# Designing a nanobody against YxiG

The target is YxiG, an uncharacterized protein from Bacillus subtilis.

Target sequence: MTMYQTINEWVDYIDKGCSVLHLDFNVFKKELSLDIKVFEDEGEYTHKISFQNVASAYYSADVGDMRLEKIDPEEYNWQVFEMSYHPEGIGNLSNSIIPEYQSNANFLIDMNRMLIAIEAETVRFDDQSFYAYQLNTK

Starting nanobody: EVQLVESGGGLVQPGGSLRLSCAASGFFLSFKYMSWVRQAPGKGLEWIGRITNDGDTNYNPSLKSLVTISRDNSKNTLYLQMNSLRAEDTATYYCAREKLSSGYLAYWGQGTTVTVSS

Backbone model:
């Protein structure tokens, strides 16, 4: 069953409240996937997000003094604090120590103890695929 | 669409109390870190405090005895209780959603103005 028709509708739905159950990055296949649980007023639903033909990925653990602190993964519910889609790229990234990176990432995921920025050609939400990479040469 | 709308500002006498509200839409407050920030006329931004996704609060040490941040998840509304108000508390008050990994405030409301005068 199709829930949404656009990437922005899916991202807005996920950004309301979700937890990550699993994340996998297969570098050789250029595929990054997330199993997520999305919370709604009367229930929760699981979904799979697959980023395909990943051109770049950025990971930063936490902020400030905690960036190199060891963590117990069982201590967290791995909640997503922001998921956003930027078809023209985010332009820059920062963390609390390094103010800016130049980035063409078109997806940003800000969650417990990590920030992930992904540059991908295609995103799949469950069985629905969307072209996500917007170049100036349309 | 993320939206934040502050309300409850107005004119209040010195020594009075006031509770500001911030209605959130497009996301659940219980999944986010939220902050209150204020800006007095002609001054820079001053961080008041935050409430975490788990409900814990942290306050600007200079203001901690005067303010309390709370929320009602069923109404998706954030509150700032202010007591013993002084003329220097005259400011526009904003709620904002934190970008946790960077400490940056990503989404802001339009603000509500509090004027403390006798």
């Amino acid at each position: 069953m199709t829930m949404y028709q656009t990437i922005n509708e899916w991202v807005d739905y996920i950004d309301k409240g979700c937890s990550v159950l699993h994340l996998d990055f297969n570098v050789f296949k250029k595929e990054l996937s997330l199993d997520i649980k999305v919370f709604e007023d009367e229930g929760e639903y699981t979904h799979k997000i697959s980023f395909q033909n990943v051109a770049s990925a950025y990971y930063s653990a936490d902020v400030g003094d905690m960036r190199l602190e060891k963590i117990d993964p069982e201590e967290y519910n791995w909640q997503v604090f922001e998921m956003s889609y930027h078809p023209e790229g985010i332009g820059n990234l920062s963390n609390s120590i390094i103010p800016e990176y130049q980035s063409n990432a078109n997806f940003l995921i800000d969650m417990n103890r990590m920030l992930i920025a992904i540059e991908a050609e295609t995103v799949r939400f469950d069985d629905q695929s969307f072209y996500a990479y917007q170049l100036n040469t349309k | 669409e993320v939206q934040l709308v502050e309300s409850g500002g107005g004119l209040v006498q010195p020594g009075g109390s006031l509770r500001l509200s911030c209605a959130a839409s497009g996301f659940f407050l219980s999944f986010k870190y939220m902050s209150w920030v204020r800006q007095a006329p002609g001054k820079g931004l001053e961080w008041i405090g935050r409430i975490t996704n788990d409900g814990d609060t942290n306050y600007n040490p200079s203001l901690k005895s005067l303010v309390t941040i709370s929320r009602d998840n069923s109404k998706n509304t954030l509150y700032l209780q202010m007591n013993s108000l002084r003329a220097e508390d005259t400011a526009t008050y904003y709620c904002a959603r934190e970008k946790l990994s960077s400490g940056y405030l990503a989404y802001w409301g339009q603000g509500t103005t509090v004027t403390v005068s006798s």

Every structure and binding outcome here is a computational prediction, not a laboratory measurement.

## F27Q

F27Q swaps an aromatic ring for a polar amide in the nanobody's CDR1 loop (residues are numbered sequentially, not by an antibody scheme). The starting design cannot be placed reliably on YxiG, so F27 has no assignable contacts. Does the variant show enhanced predicted affinity?

No, diminished. Its placement is also uncertain, leaving no contacts to explain the drop. The starting design remains the incumbent, the best design so far.

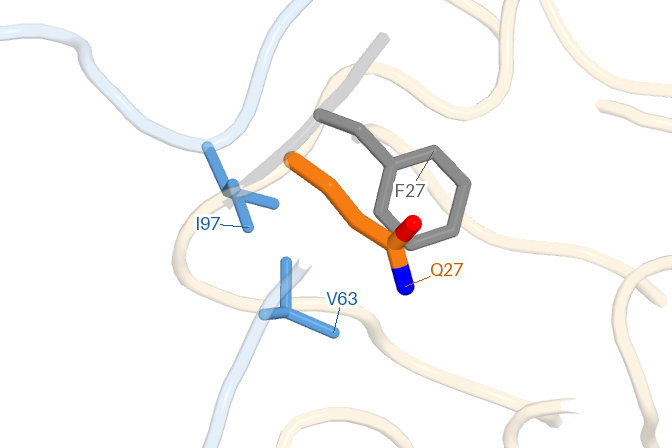
F27Q, with the old binder laid onto the new pose, shows the old side chain in gray, the new one in orange and target residues V63 and I97 in blue. Only one of the repeated predictions is pictured each time, with dashes for its possible hydrogen bonds; the discussion ignores those that don't recur across predictions.

## E98W

In CDR3, E98W replaces a glutamate, likewise without assignable contacts, with a bulky tryptophan. Does it reduce predicted affinity?

No, it raises it greatly, and the variant becomes the incumbent. The nanobody now adopts a credible pose, yet W98 makes no consistent contact with YxiG. Tryptophan may shape the loop, or losing a negative charge may help near an acidic surface, but the contacts establish neither.

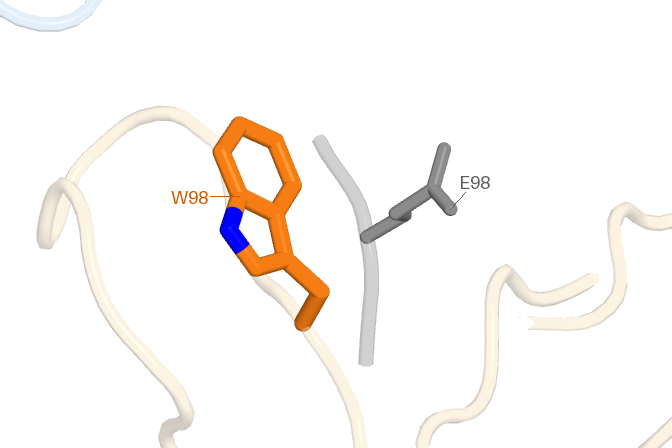
E98W is shown with no target residue near enough to draw.

## F28P

In this pose, the binder's F28 in CDR1 lies against target F39 and E40, and its backbone hydrogen-bonds to the backbone of target K16. Which is predicted to bind more tightly, the F28P variant or the incumbent?

The incumbent, by a wide margin. The variant no longer has a reliable pose. Proline lacks an amide hydrogen and restricts the backbone, so it may disrupt the bond to K16 as well as removing the aromatic ring.

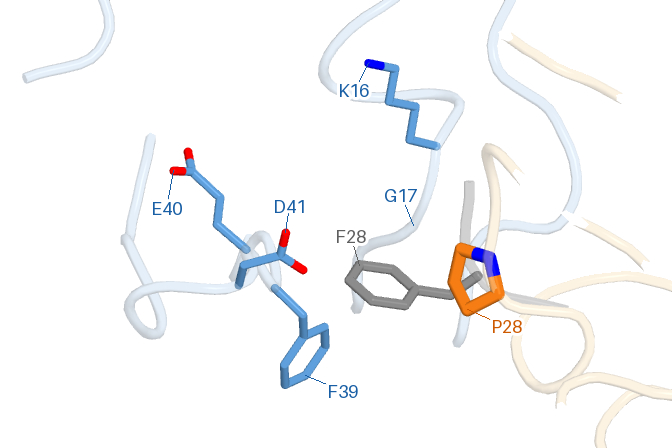
F28P is shown with target K16, F39, E40 and D41.

## F28Y

F28Y adds only a hydroxyl to the ring that rests on target F39 and E40. Does that hurt or help modelled binding?

It hurts. Y28 keeps the backbone bond, touches target K16 and F39, and hydrogen-bonds to D41, while binder L100 reaches target L93. However, the packing on E40 goes, as does binder F27's contact with K16. The new hydrogen bond may not repay that rearrangement.

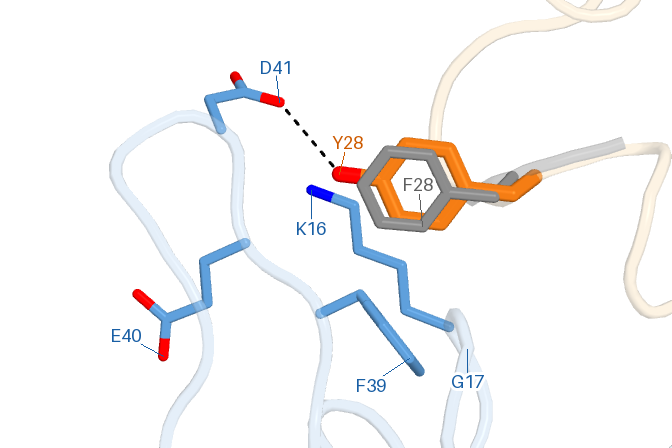
F28Y appears beside target K16, F39, E40 and D41.

## F28K

F28K puts a flexible, positive side chain where phenylalanine meets target F39 and E40. What is the expected effect on binding?

It is expected to weaken it. K28 retains the backbone bond and both neighbours and adds a salt bridge to target D41, while binder W98 and L100 gain contact with target N95. Exposed salt bridges often yield little because water competes for the charges, and lysine probably covers this patch less well than a flat ring. F28 stays.

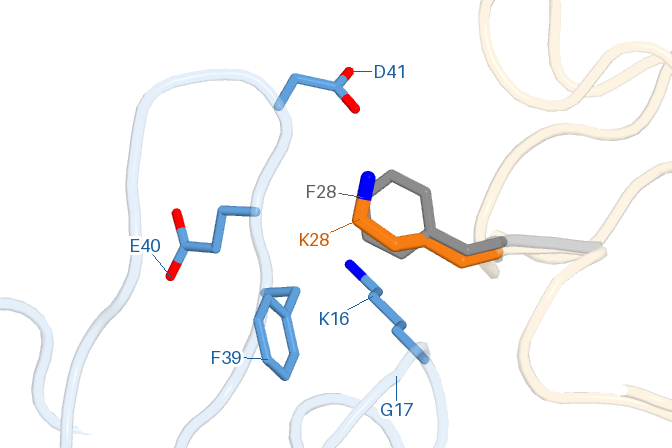
F28K is drawn with target K16, F39, E40 and D41.

## L100W

The binder's L100, in CDR3, sits against target D110 and L115, with a hydrogen bond from its backbone to E82. Does the much bulkier L100W variant show enhanced predicted affinity?

No, comparable, so the incumbent stands. W100 keeps those contacts and extends to target I90, L93 and L108. The wider hydrophobic reach brings no net benefit, perhaps because fitting so large a ring carries its own cost.

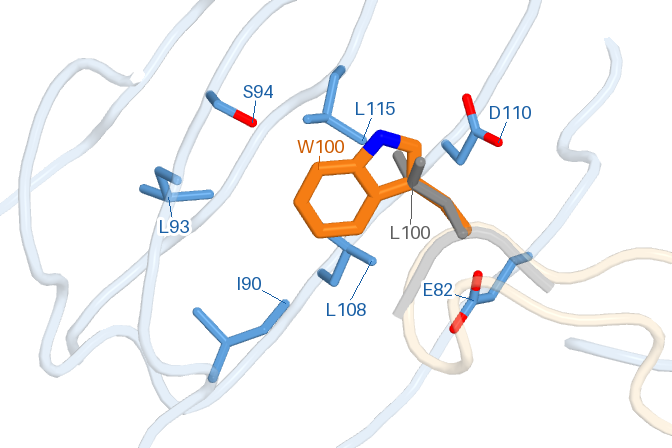
L100W is shown among target E82, I90, L93, L108, D110 and L115.

## L100Y

L100Y exchanges the same leucine, next to target D110 and L115, for tyrosine. Does it reduce the computed affinity?

No, it raises it, and this variant takes over as incumbent. Y100 preserves leucine's contacts, adds packing against target L108 and hydrogen-bonds to the backbone of S94. Tryptophan also reached L108 without a gain, so the advantage may lie in the fit of the smaller ring or in the new bond.

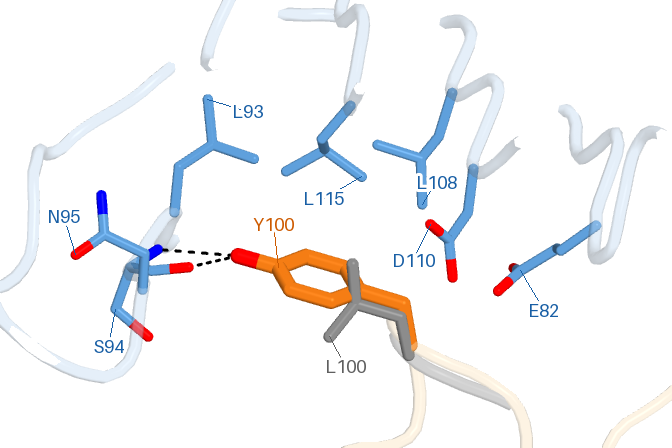
L100Y is shown among target E82, L93, S94, L108, D110 and L115.

## S30G

The binder's S30, in CDR1, only grazes target Q79, and S30G removes its side chain. Which is predicted to bind more tightly, the variant or the incumbent?

The variant, slightly, and the mutation is carried forward. G30 is just as marginal a neighbour of Q79, so contacts do not explain the gain. Glycine's backbone freedom may let the loop settle more comfortably.

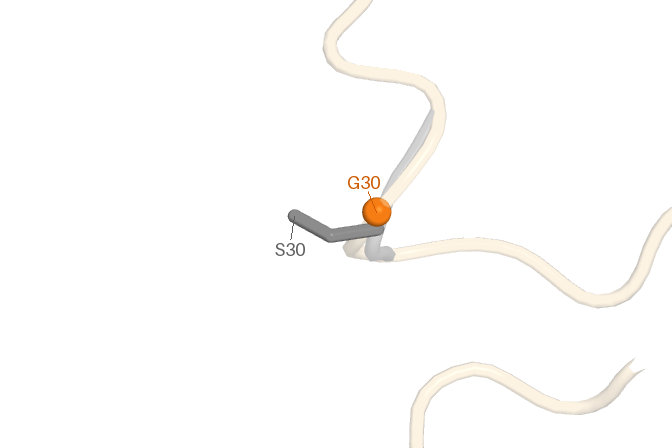
S30G is shown with no target residue within drawing distance.

## Y33W

Also in CDR1, the binder's Y33 leans on target F81. Does enlarging its ring with Y33W hurt or help predicted binding?

Neither, and tyrosine stays. W33 still meets F81 and finds no further partner, while binder Y100 loses its packing against target D110. The extra ring surface seems to have little to do here.

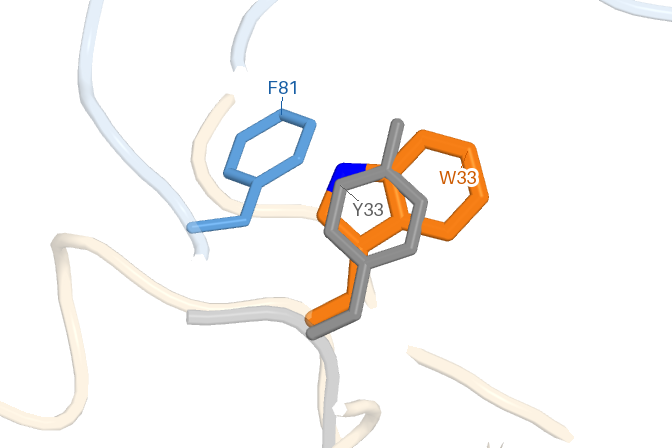
Y33W appears next to target F81.

## Y100L

The incumbent's Y100 nestles against target L93, L108, D110 and L115, with hydrogen bonds to E82 and S94. What is the expected effect of restoring leucine with Y100L?

Binding is expected to diminish. L100 keeps its backbone bond to E82 but gives up L108 and the S94 bond, and binder F28 no longer packs against target K16. The preference for tyrosine thus holds with G30 present, plausibly because it fills this site better.

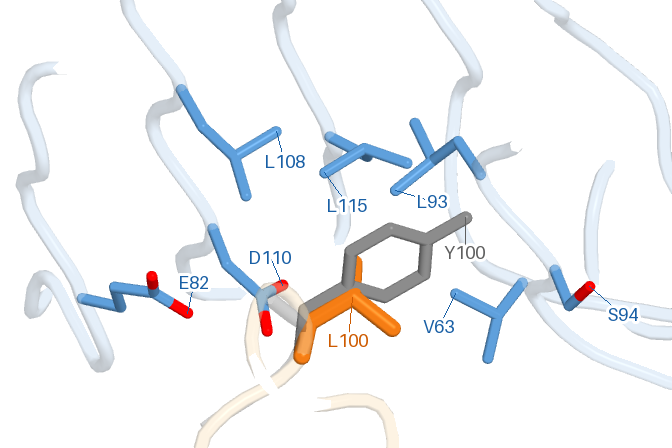
Y100L is drawn with target E82, L93, S94, L108, D110 and L115.

## F28N

The binder's F28 now rests against target K16, F39 and E40, and F28N replaces it with a small polar amide. Does the variant show enhanced predicted affinity?

No, diminished. N28 retains only the backbone bond to K16, and binder Y100 loses contact with target L93 and D110. Together with the proline, tyrosine and lysine results, this suggests that the site wants a nonpolar ring in addition to the backbone bond.

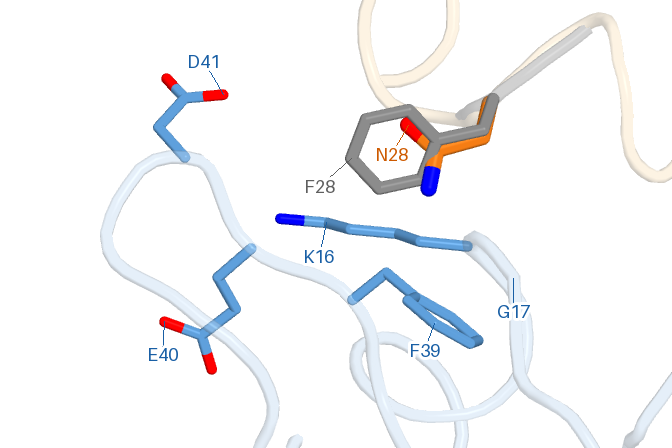
F28N is shown with target K16, F39, E40 and D41.

## Y100F

Y100F removes the hydroxyl from the binder tyrosine that lies among target L93, L108, D110 and L115 and bonds to the S94 backbone. Does it reduce modelled affinity?

No, it leaves it about the same, and Y100 is retained. F100 keeps the leucine contacts and its backbone bond to target E82. The S94 bond and D110 contact disappear, as does binder F28's contact with target E40. Tyrosine's edge over leucine therefore probably owes more to its ring than to its hydroxyl.

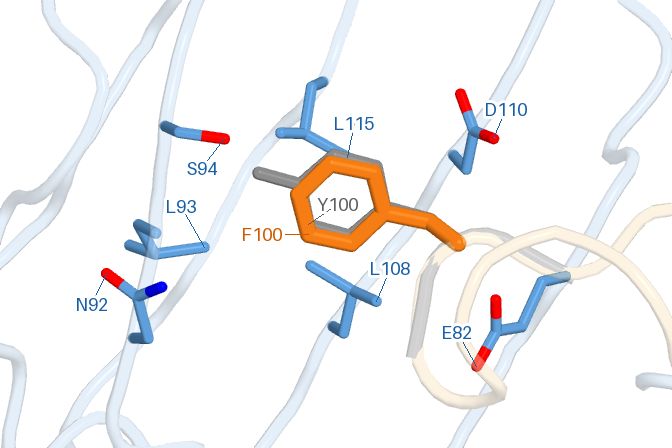
Y100F appears among target E82, L93, S94, L108, D110 and L115.

## F27W

The binder's F27 lies against target K16, and F27W offers that lysine a larger ring. Which is computed to bind more tightly, the variant or the incumbent?

The incumbent. W27 still touches K16, but the neighbouring F28 loses its packing against target K16 and E40. The added bulk may nudge F28 out of its preferred position.

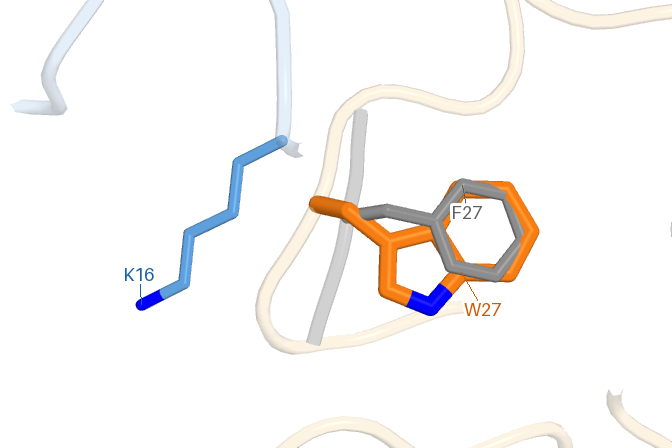
F27W is shown beside target K16.

## K99H

In CDR3, the binder's K99 rests against target E82. Does K99H, which brings in a shorter and mostly neutral side chain, hurt or help predicted binding?

It hurts. H99 still touches E82, but binder R97 loses its hydrogen bond to the target F81 backbone, and binder Y100 parts from target L93. Lysine's flexibility, or its charge near a glutamate, may help seat the loop, although no salt bridge is seen.

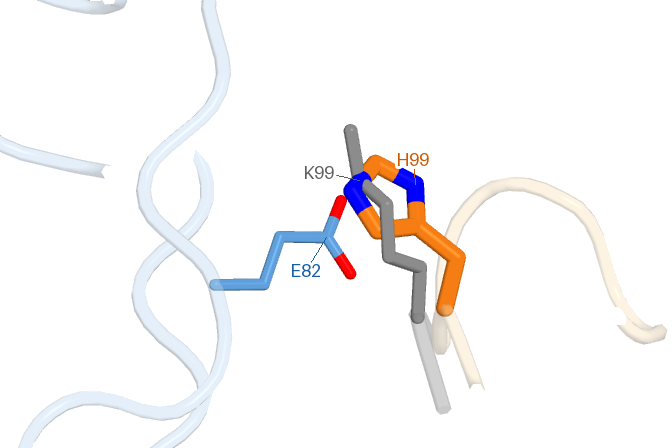
K99H is drawn with target E82.

## K99Y

K99Y replaces the same lysine, beside target E82, with a large uncharged aromatic. What is the expected effect on binding?

It is expected to diminish it, so K99 stays. Y99 maintains the E82 contact, while binder K32 loses its bond to the target F81 backbone and binder F28 its packing against target K16. As with histidine, the losses appear elsewhere, suggesting that a ring in place of this lysine unsettles the wider interface.

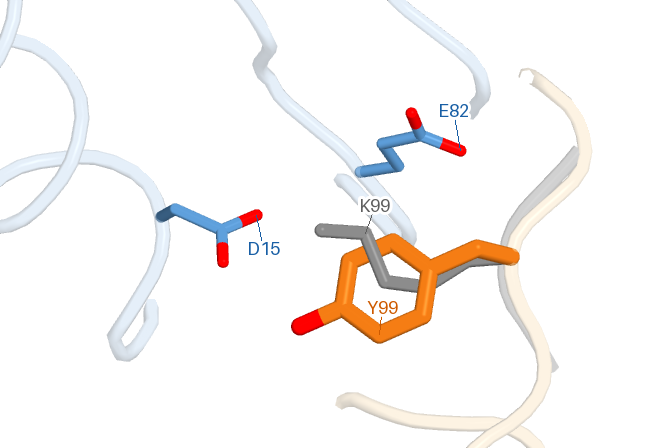
K99Y is drawn with target D15 and E82.

## N58D

The binder's N58, in CDR2, has no persistent contact with YxiG. N58D keeps its size and adds a negative charge. Does the variant show enhanced predicted affinity?

Yes, slightly, and it becomes the incumbent. D58 has no persistent partner on the target either, so the contacts leave this small gain unexplained.

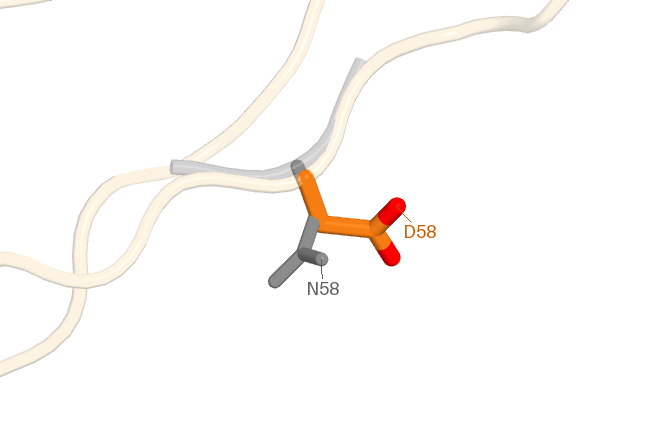
N58D is shown with no target residue close enough to include.

## W98E

In the incumbent, the binder's W98 hydrogen-bonds to target D110. Does W98E, which restores the original glutamate, reduce predicted affinity?

Yes, sharply. Even with the other accepted mutations present, the nanobody can no longer be placed with confidence. A charged glutamate cannot donate a hydrogen bond as tryptophan's ring can, and it may be repelled by D110. Since W98 first helped without that bond, bulk or the absence of negative charge probably matters too.

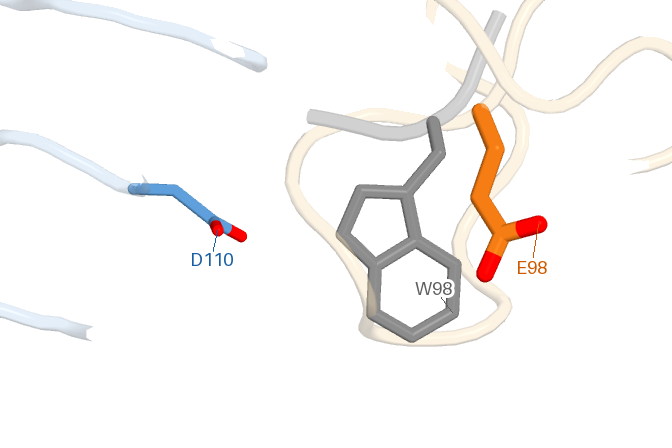
W98E appears with target D110.

## Y33R

Y33R trades the binder tyrosine resting on target F81 for a positively charged arginine. Which is predicted to bind more tightly, the variant or the incumbent?

The incumbent. R33 stays against F81 and forms a salt bridge with target D110, and binder K32 gains one with target D15. But K32 loses its bond to the target V80 backbone, and binder F28 its packing against target K16. The new charge pairs apparently do not make up for those losses and the missing ring.

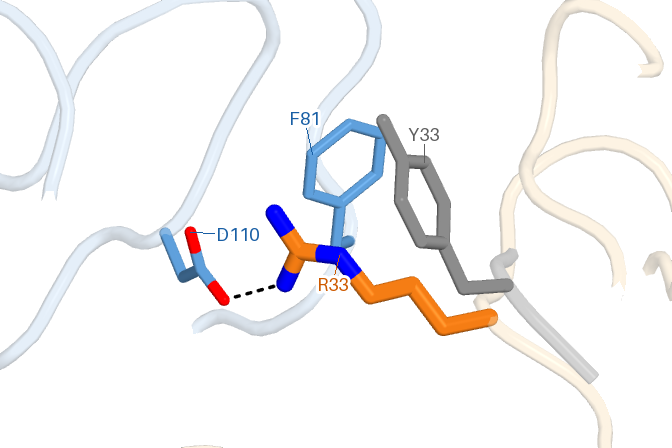
Y33R is shown with target F81 and D110.

## The best design: S30G/N58D/E98W/L100Y

The best design carries S30G/N58D/E98W/L100Y and is predicted to bind far better than the start, though confidence in its modelled interface is only moderate.

Final sequence: EVQLVESGGGLVQPGGSLRLSCAASGFFLGFKYMSWVRQAPGKGLEWIGRITNDGDTDYNPSLKSLVTISRDNSKNTLYLQMNSLRAEDTATYYCARWKYSSGYLAYWGQGTTVTVSS

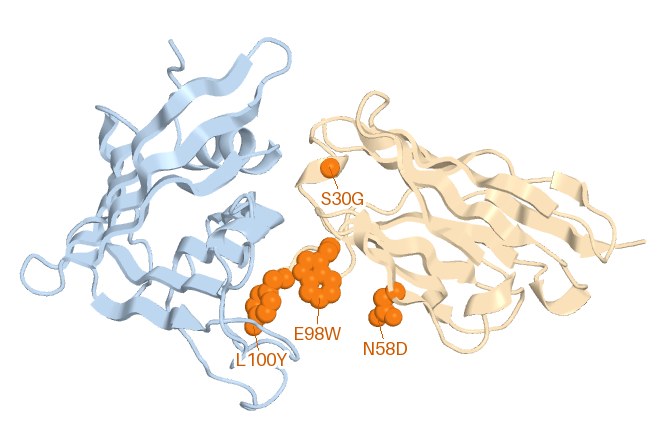
The whole final complex shows YxiG in pale blue and the nanobody in pale orange, with side chains that differ from the start as orange spheres.

## What YxiG wants from a binder

The predictions favor an interface carried mainly by CDR1 and CDR3. In CDR1, they favor phenylalanine at 28, covering target K16, F39 and E40 with its backbone bonded to K16. Position 27 does better with phenylalanine than tryptophan, and position 33 suits tyrosine or tryptophan against target F81. Binder F31, K32, N53, R97 and S101 also contact the target, but their preferences are untested.

In CDR3, the predictions strongly favor tryptophan over glutamate at 98, near target D110, and prefer lysine to histidine or tyrosine at 99, beside target E82. Position 100 does best with a six-membered aromatic ring, tyrosine or phenylalanine, against target L93, L108 and L115. Elsewhere on the binder, G30 and D58 bring small predicted gains without new contacts.

The changes most worth avoiding are proline at 28 and glutamate at 98, each of which costs the modelled pose. The predictions also disfavor replacing the rings at 28 and 33 with more polar or charged side chains, even when these add a hydrogen bond or salt bridge to one of the target's acidic residues.